The target is a bacterial DsrE/DsrF-like family protein.

Target sequence: MTDPITFTRHATILSSNIMQDTAILFTNEGLGQADRALRLKLAENFLLTLVENDTPPKSILFYGDGVKLCIVGSNCIDALLLLQEAGVPLILCRTCLEYYGLIDRVVVGQIGNMLQITEAMKSAGKVITV

Starting nanobody, numbered sequentially along the chain: QVQLVESGGGLVQAGGSLRLSCAASGYRFHLYAVGWFRQAPGKEREGVAAMKGLSGSTLYADSVKGRFTISRDKGKNTVYLQMDSLKPEDTATYYCAAGPGRLYREDFVHWGQGTQVTVSS

In silico complex, binder last:
């Protein structure tokens, strides 16, 4: 592999990195099971590591409490904005946002429906629930 | 919006040193990857040095390793390129660049106007 800063990526980047075929799914407000403050801190740290990853995930999906990471005031907004700017699709469950009354508070990502989220899961080689 | 302004270019004799500065502004700029690229007349723009925003990991082109050093200040709003042991083949326009995380050329989406470095033999 040539020096990446002197030239573009190799023509074929898809087959050499497992993360390229991976969808990341947030079902909770945070990463894993822990006190809320810890879950949120871990979520921010996790997303920031994806920002610097040479091969970003195929998509990041949010349903249930996971949609709360994408609204005004979330500690994950900076990392998610960087991932979105890098071209990572961020898809939020409309039903969940409507249930919580959060539609107008979304600041990053696109509001989709369960069909779009299901298709993103099915088209990925791997789905990781975090 | 991220804005980048380079300074510190000029004429220097071979073997000499020069320090380029890049003043940056923008929301949460310290999280961005930053880099220096250069372009000589008739040549393609090539990467020289880069640094990741979170980890601080650095990457250098083989042609400048051991001679050039990329760094950031504590606020990470100023990026430097220290260039030592300069050679005539380092003559180019040098550009400061920033992007959202990765260090490939196409991932750098914010660019300065460039500063000229000329190394005389």
């Amino acid at each position: 592999m040539t020096d990446p800063i002197t030239f573009t990526r190799h023509a074929t980047i898809l087959s050499s990195n497992i993360m390229q075929d991976t969808a990341i799914l947030f079902t909770n407000e945070g990463l894993g099971q822990a006190d809320r403050a810890l879950r949120l801190k871990l979520a921010e740290n996790f997303l920031l590591t994806l920002v610097e990853n040479d091969t970003p995930p195929k998509s990041i999906l949010f349903y249930g409490d996971g949609v709360k990471l994408c609204i005004v005031g979330s500690n994950c907004i900076d990392a998610l904005l960087l991932l979105q700017e890098a071209g990572v699709p961020l898809i939020l469950c409309r039903t969940c946002l409507e249930y919580y009354g959060l539609i107008d508070r979304v600041v990053v990502g696109q509001i989709g429906n369960m069909l779009q989220i299901t298709e993103a899961m099915k088209s990925a080689g791997k789905v990781i629930t975090v | 919006q991220v804005q980048l302004v380079e300074s510190g270019g000029g004429l220097v004799q071979a073997g000499g040193s020069l320090r380029l500065s890049c003043a940056a502004s923008g929301y949460r700029f310290h999280l961005y990857a930053v880099g220096w690229f250069r372009q000589a007349p008739g040549k393609e723009r090539e990467g020289v040095a880069a640094m990741k925003g979170l980890s601080g990991s650095t990457l250098y082109a083989d042609s400048v390793k051991g001679r050039f050093t990329i760094s950031r200040d504590k606020g990470k709003n100023t990026v430097y390129l220290q260039m030592d042991s300069l050679k005539p083949e380092d003559t180019a326009t040098y550009y400061c660049a920033a992007g959202p995380g990765r260090l490939y050329r196409e991932d750098f989406v914010h660019w300065g106007q460039g500063t000229q470095v000329t190394v005389s033999s």

Every structure and binding outcome here came from computation rather than measurement.

The first design combined K52R in CDR2 with G101A and R102D in CDR3. K52 had hydrogen-bonded to the target's E52 backbone and formed a salt bridge with its D54. G101 had grazed target V51 and E52, while R102 had lain against N53, D54 and P56. Predicted binding fell far behind that of the starting nanobody, which remained the incumbent, or best design so far. No reliable pose emerged. An aspartate near the target's acidic D54 may have been repelled, though no swap was tested alone.

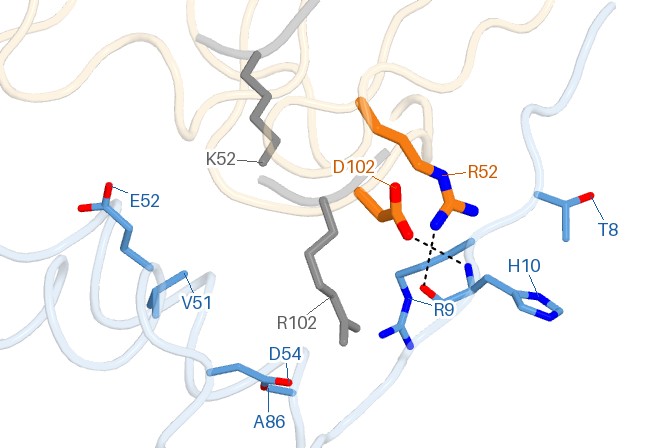
R102D and K52R near target R9, E52 and D54, with old side chains gray, new ones orange and target residues blue. Each close-up shows one of several predicted models, with close polar atoms joined by dashes; a bond that most other predictions lack is treated as absent in the text.

Next came G101L and Y104W, replacing the glycine beside target V51 and E52 and a tyrosine resting on target R9. The predicted consequence for complex formation was a large loss. The binder could not be placed with confidence. Both swaps added bulk, so crowding was a plausible cause.

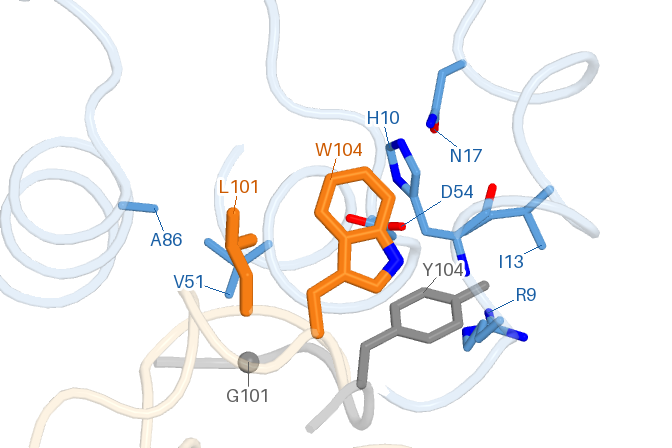
Y104W and G101L with target R9, V51 and D54.

P100Q replaced a CDR3 proline nestled against the target's helical L82, E85 and A86. It yielded a binder predicted to grip far less firmly than the incumbent, with no dependable pose. Proline both restrains the backbone and offers a compact nonpolar surface, and flexible, polar glutamine probably supplied neither.

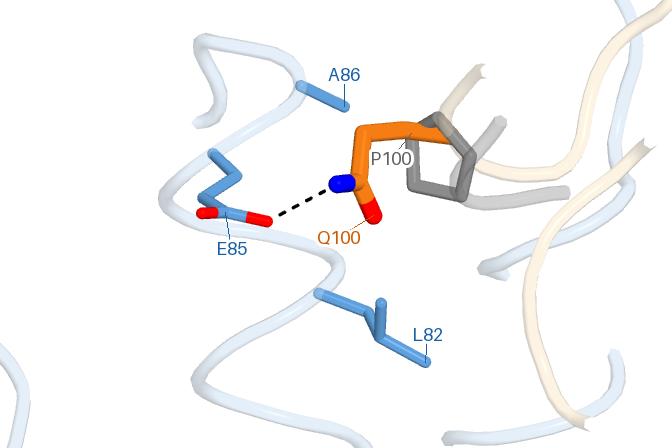
P100Q with target L82, E85 and A86.

G53Y altered a CDR2 glycine whose backbone hydrogen-bonded to target E52. The variant's computed binding trailed the incumbent's by a wide margin, and its placement was uncertain. The loop may have needed glycine's small size or backbone freedom to wrap around that glutamate.

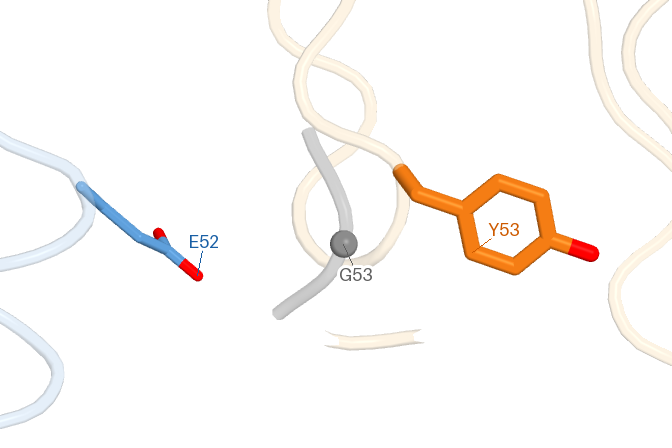
G53Y beside target E52.

The next design carried L54V, Y104F and V109T. The binder's L54 had touched target L48 and E52, Y104 had leaned on R9, and V109 had skimmed E85. For predicted complex formation the result was a gain, and this design became the incumbent. V54 and T109 kept their predecessors' contacts, while F104 reached target F7 and D54 as well as R9. The binder's R102 traded a hydrogen bond to the target's D54 backbone for one to that of A86. Losing the hydroxyl may have let the ring settle beside F7, but the credit belonged to the swaps as a group.

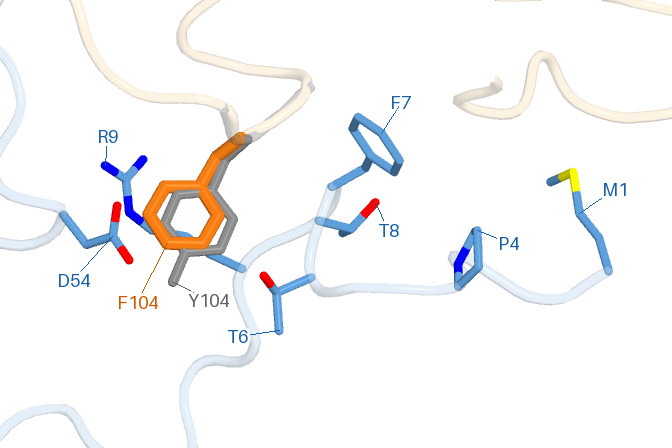
Y104F with target F7, R9 and D54.

Y32N and D107Q were then tried together. Y32, in CDR1, had covered target L82 and hydrogen-bonded to E85, and D107, in CDR3, had formed a salt bridge with target R9. The resulting binder was expected to hold on far less firmly. No trustworthy pose was found, perhaps because it gave up an aromatic surface and a complementary charge at once.

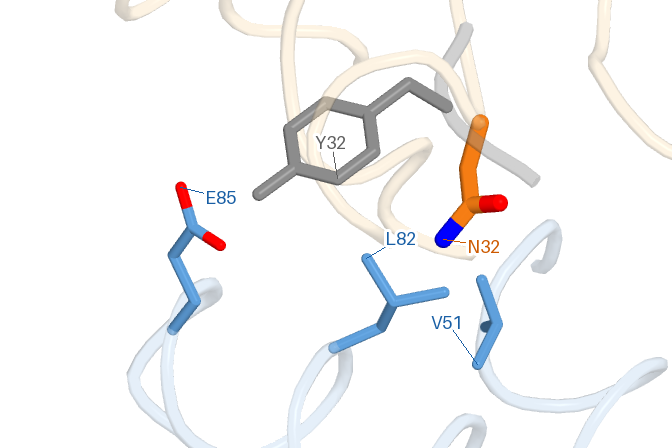
Y32N overlaid on the earlier design's pose, with target V51, L82 and E85.

Y27N changed a CDR1 tyrosine that hydrogen-bonded to target D78. Modelled binding surpassed the incumbent's, and the swap was carried forward. N27 made no lasting target contact, and the binder's L31 lost touch with target L82, so the contacts did not explain the gain.

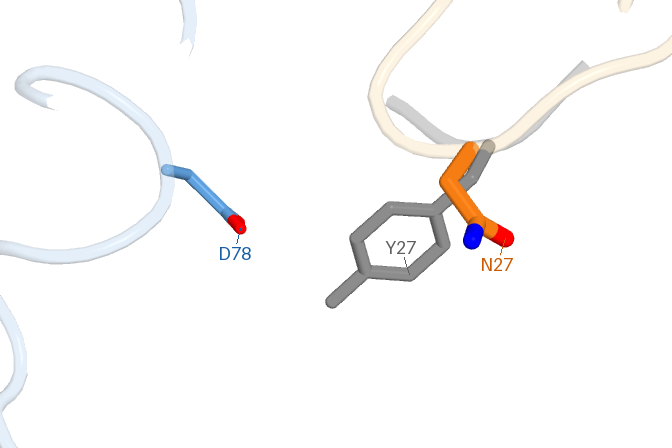
Y27N beside target D78.

Another design joined S55R, P100H and F104K. S55, in CDR2, had hydrogen-bonded to target E52 through both backbone and side chain. P100 had sat against target L82, E85 and A86, and F104 against F7, R9 and D54. The computed effect on complex formation was a heavy loss, with no credible pose. Separate parts of the interface had been disturbed together, and losing the proline had already proved costly alone.

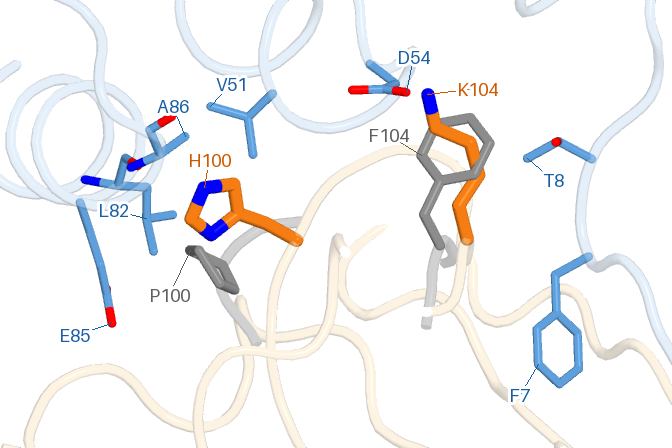
P100H and F104K with target F7, D54, L82, E85 and A86.

L103I exchanged a CDR3 leucine that brushed target I5 and T6. In prediction, this binder gripped about as firmly as the incumbent, which stayed in place. I103 lightly touched target F7 instead, suggesting that one marginal contact had simply replaced another.

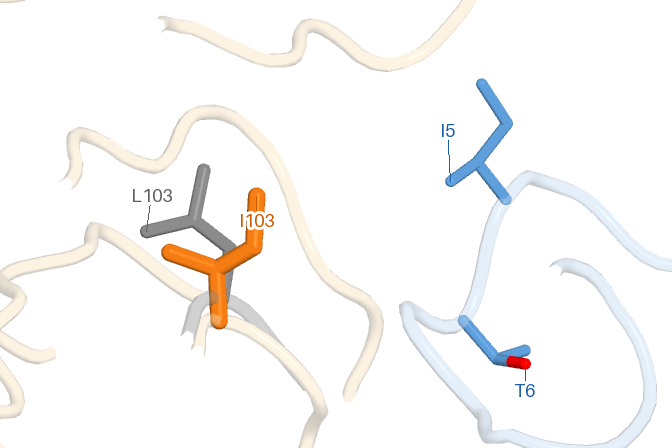
L103I with target I5 and T6.

E106L and F108H followed, both in CDR3. E106 had engaged target R9 through a salt bridge and a hydrogen bond to its backbone, whereas F108 had no persistent contact. Predicted binding trailed the incumbent's. The pose shifted, leaving L106 just within reach of target P4, while H108 hydrogen-bonded to the backbone of target E85 and A86. The binder's K52 also lost its hydrogen bond to target E52. The new bonds apparently did not make up for those surrendered.

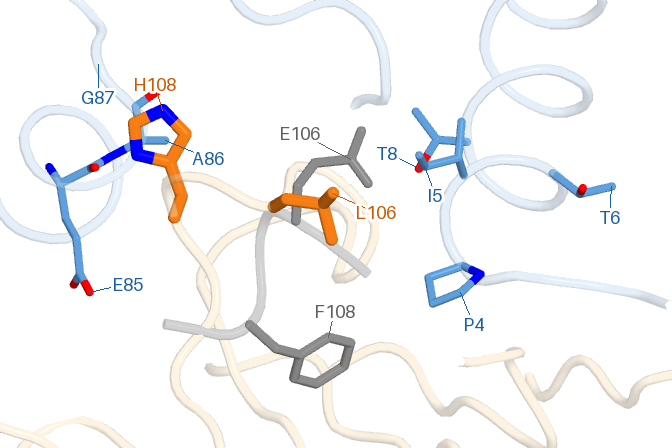
E106L and F108H with target P4, E85 and A86.

The next swaps were L59F in CDR2, L103Y and F108L. L59 had rested on target I5, L103 had brushed I5 and T6, and F108 had no regular partner. They made no appreciable difference to predicted complex formation and were not kept. Y103 settled against target F7, F59 only grazed I5, and L108 remained unengaged. These positions seemed tolerant, although opposing effects could have cancelled.

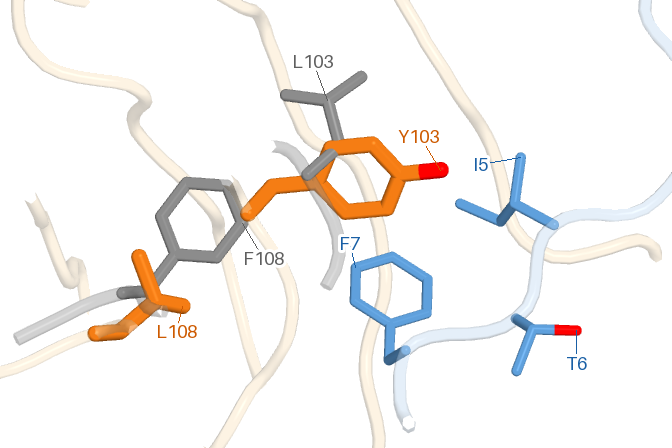
L103Y and F108L with target I5, T6 and F7.

N27Y, V54L and F104Y restored starting residues. N27 had lacked a stable partner, V54 had contacted target E52, and F104 had touched target F7, R9 and D54. The modelled grip was less firm than the incumbent's. Y27 regained target D78 and L54 reached L48, but Y104 lay against T8 and R9, without F7 or D54. The loss agreed with the earlier gains and showed that restoring contacts need not improve a prediction.

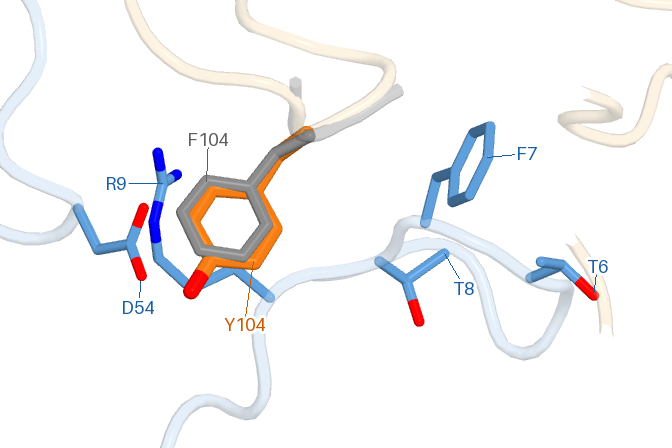
F104Y with target F7, T8, R9 and D54.

S55N and P100V replaced the serine bonded to target E52 and the proline against target L82, E85 and A86. Computed binding lagged far behind the incumbent's. V100 preserved the proline's contacts, but N55 kept only the side-chain hydrogen bond to E52, and the binder's K52 lost its salt bridge with target D54. A disturbed CDR2, the loss of proline's rigidity, or both could have been responsible.

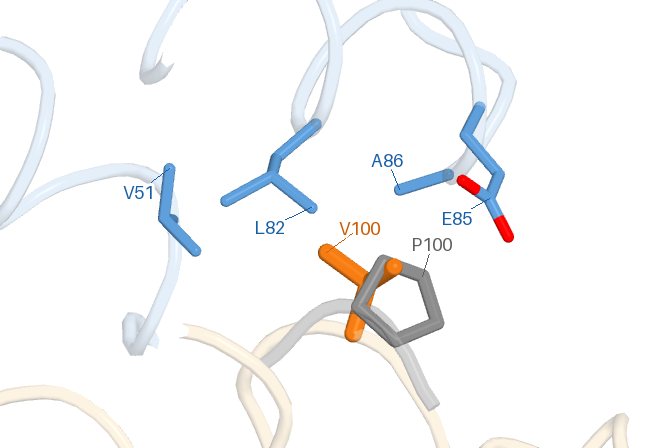
P100V with target L82, E85 and A86.

S55R was then paired with G101N, changing the serine that held target E52 and the glycine that skirted target V51 and E52. The predicted consequence was a large loss, and the pose was unresolved. Arginine might seem a natural partner for glutamate, but space around E52 was probably tight. Every design enlarging position 55 or 101 had fared badly, though always alongside other swaps.

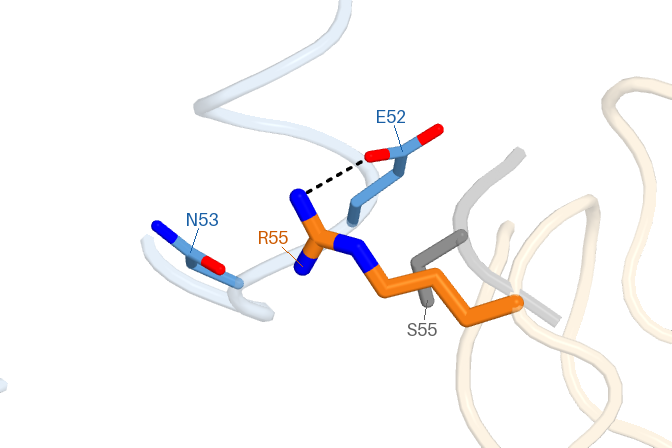
S55R with target E52 and N53.

V54L, F104S and D107I came next. V54 had contacted target E52, F104 had spanned target F7, R9 and D54, and D107 had paired with R9. This binder was predicted to grip far less firmly. In a shifted pose, L54 reached target L48, S104 only skimmed A11 and D54, and I107 found no steady partner. Removing both the ring and a negative charge beside R9 likely loosened CDR3.

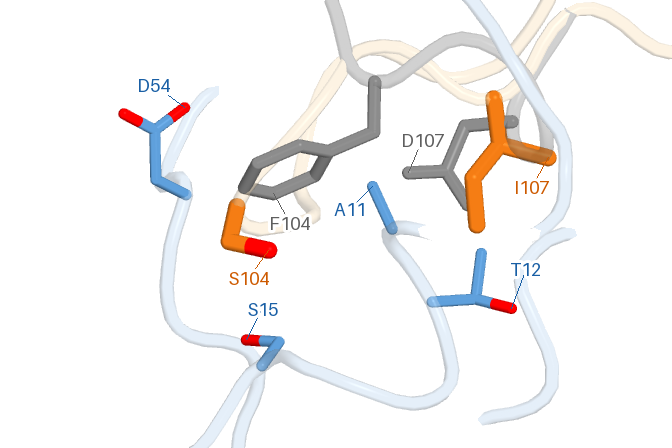
F104S and D107I with target A11, T12, S15 and D54, the earlier binder overlaid on the variant's pose.

H30D was combined with L103I. H30, in CDR1, had no consistent target contact, and L103 had brushed target I5 and T6. Predicted binding exceeded the incumbent's, and both swaps were kept. D30 also stayed unengaged, and I103 grazed target F7. Elsewhere, the binder's N27 hydrogen-bonded to target D78, L31 recovered L82, and framework F37 met F7, while R28 lost L81 and L82. Since L103I alone had changed little, H30D probably contributed, indirectly or together with it.

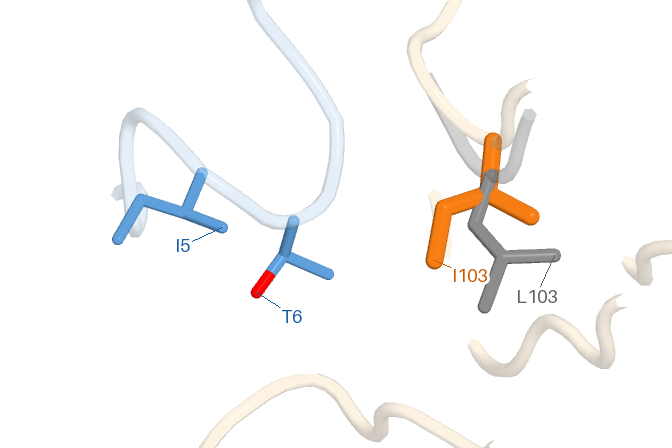
L103I with target I5 and T6.

That last design was the best overall, carrying Y27N, H30D, L54V, L103I, Y104F and V109T. Its modelled interface was confident and its predicted binding far better than at the start.

Final sequence: QVQLVESGGGLVQAGGSLRLSCAASGNRFDLYAVGWFRQAPGKEREGVAAMKGVSGSTLYADSVKGRFTISRDKGKNTVYLQMDSLKPEDTATYYCAAGPGRIFREDFTHWGQGTQVTVSS

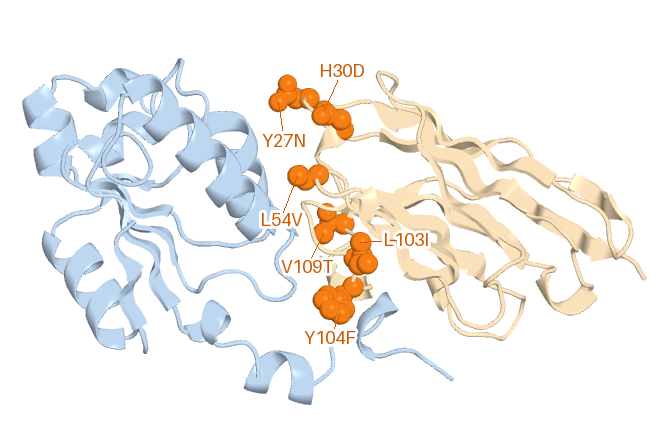
The final complex, with the target pale blue, the binder pale orange and side chains that differ from the start as orange spheres.

For this target, the predictions favored a compact CDR2 around its E52, with glycine at binder position 53, serine at 55, and lysine at 52 reaching target D54. Against the target's L82, E85 and A86, they favored proline at 100 and a hydrogen-bonding aromatic, tyrosine, at 32. Near target F7 and R9, the best designs had phenylalanine at 104 and acidic residues at 106 and 107. The binder's R28, R102 and H110 also contacted the target, and asparagine outperformed tyrosine at 27, while 59, 103 and 108 appeared more forgiving.

The clearest changes to avoid, each tested alone, were tyrosine at 53 and glutamine at 100. Evidence from combined swaps also argued against enlarging 55 or 101, making 102 acidic, removing the rings at 32 or 104, and stripping away the negative charges that faced the target's R9.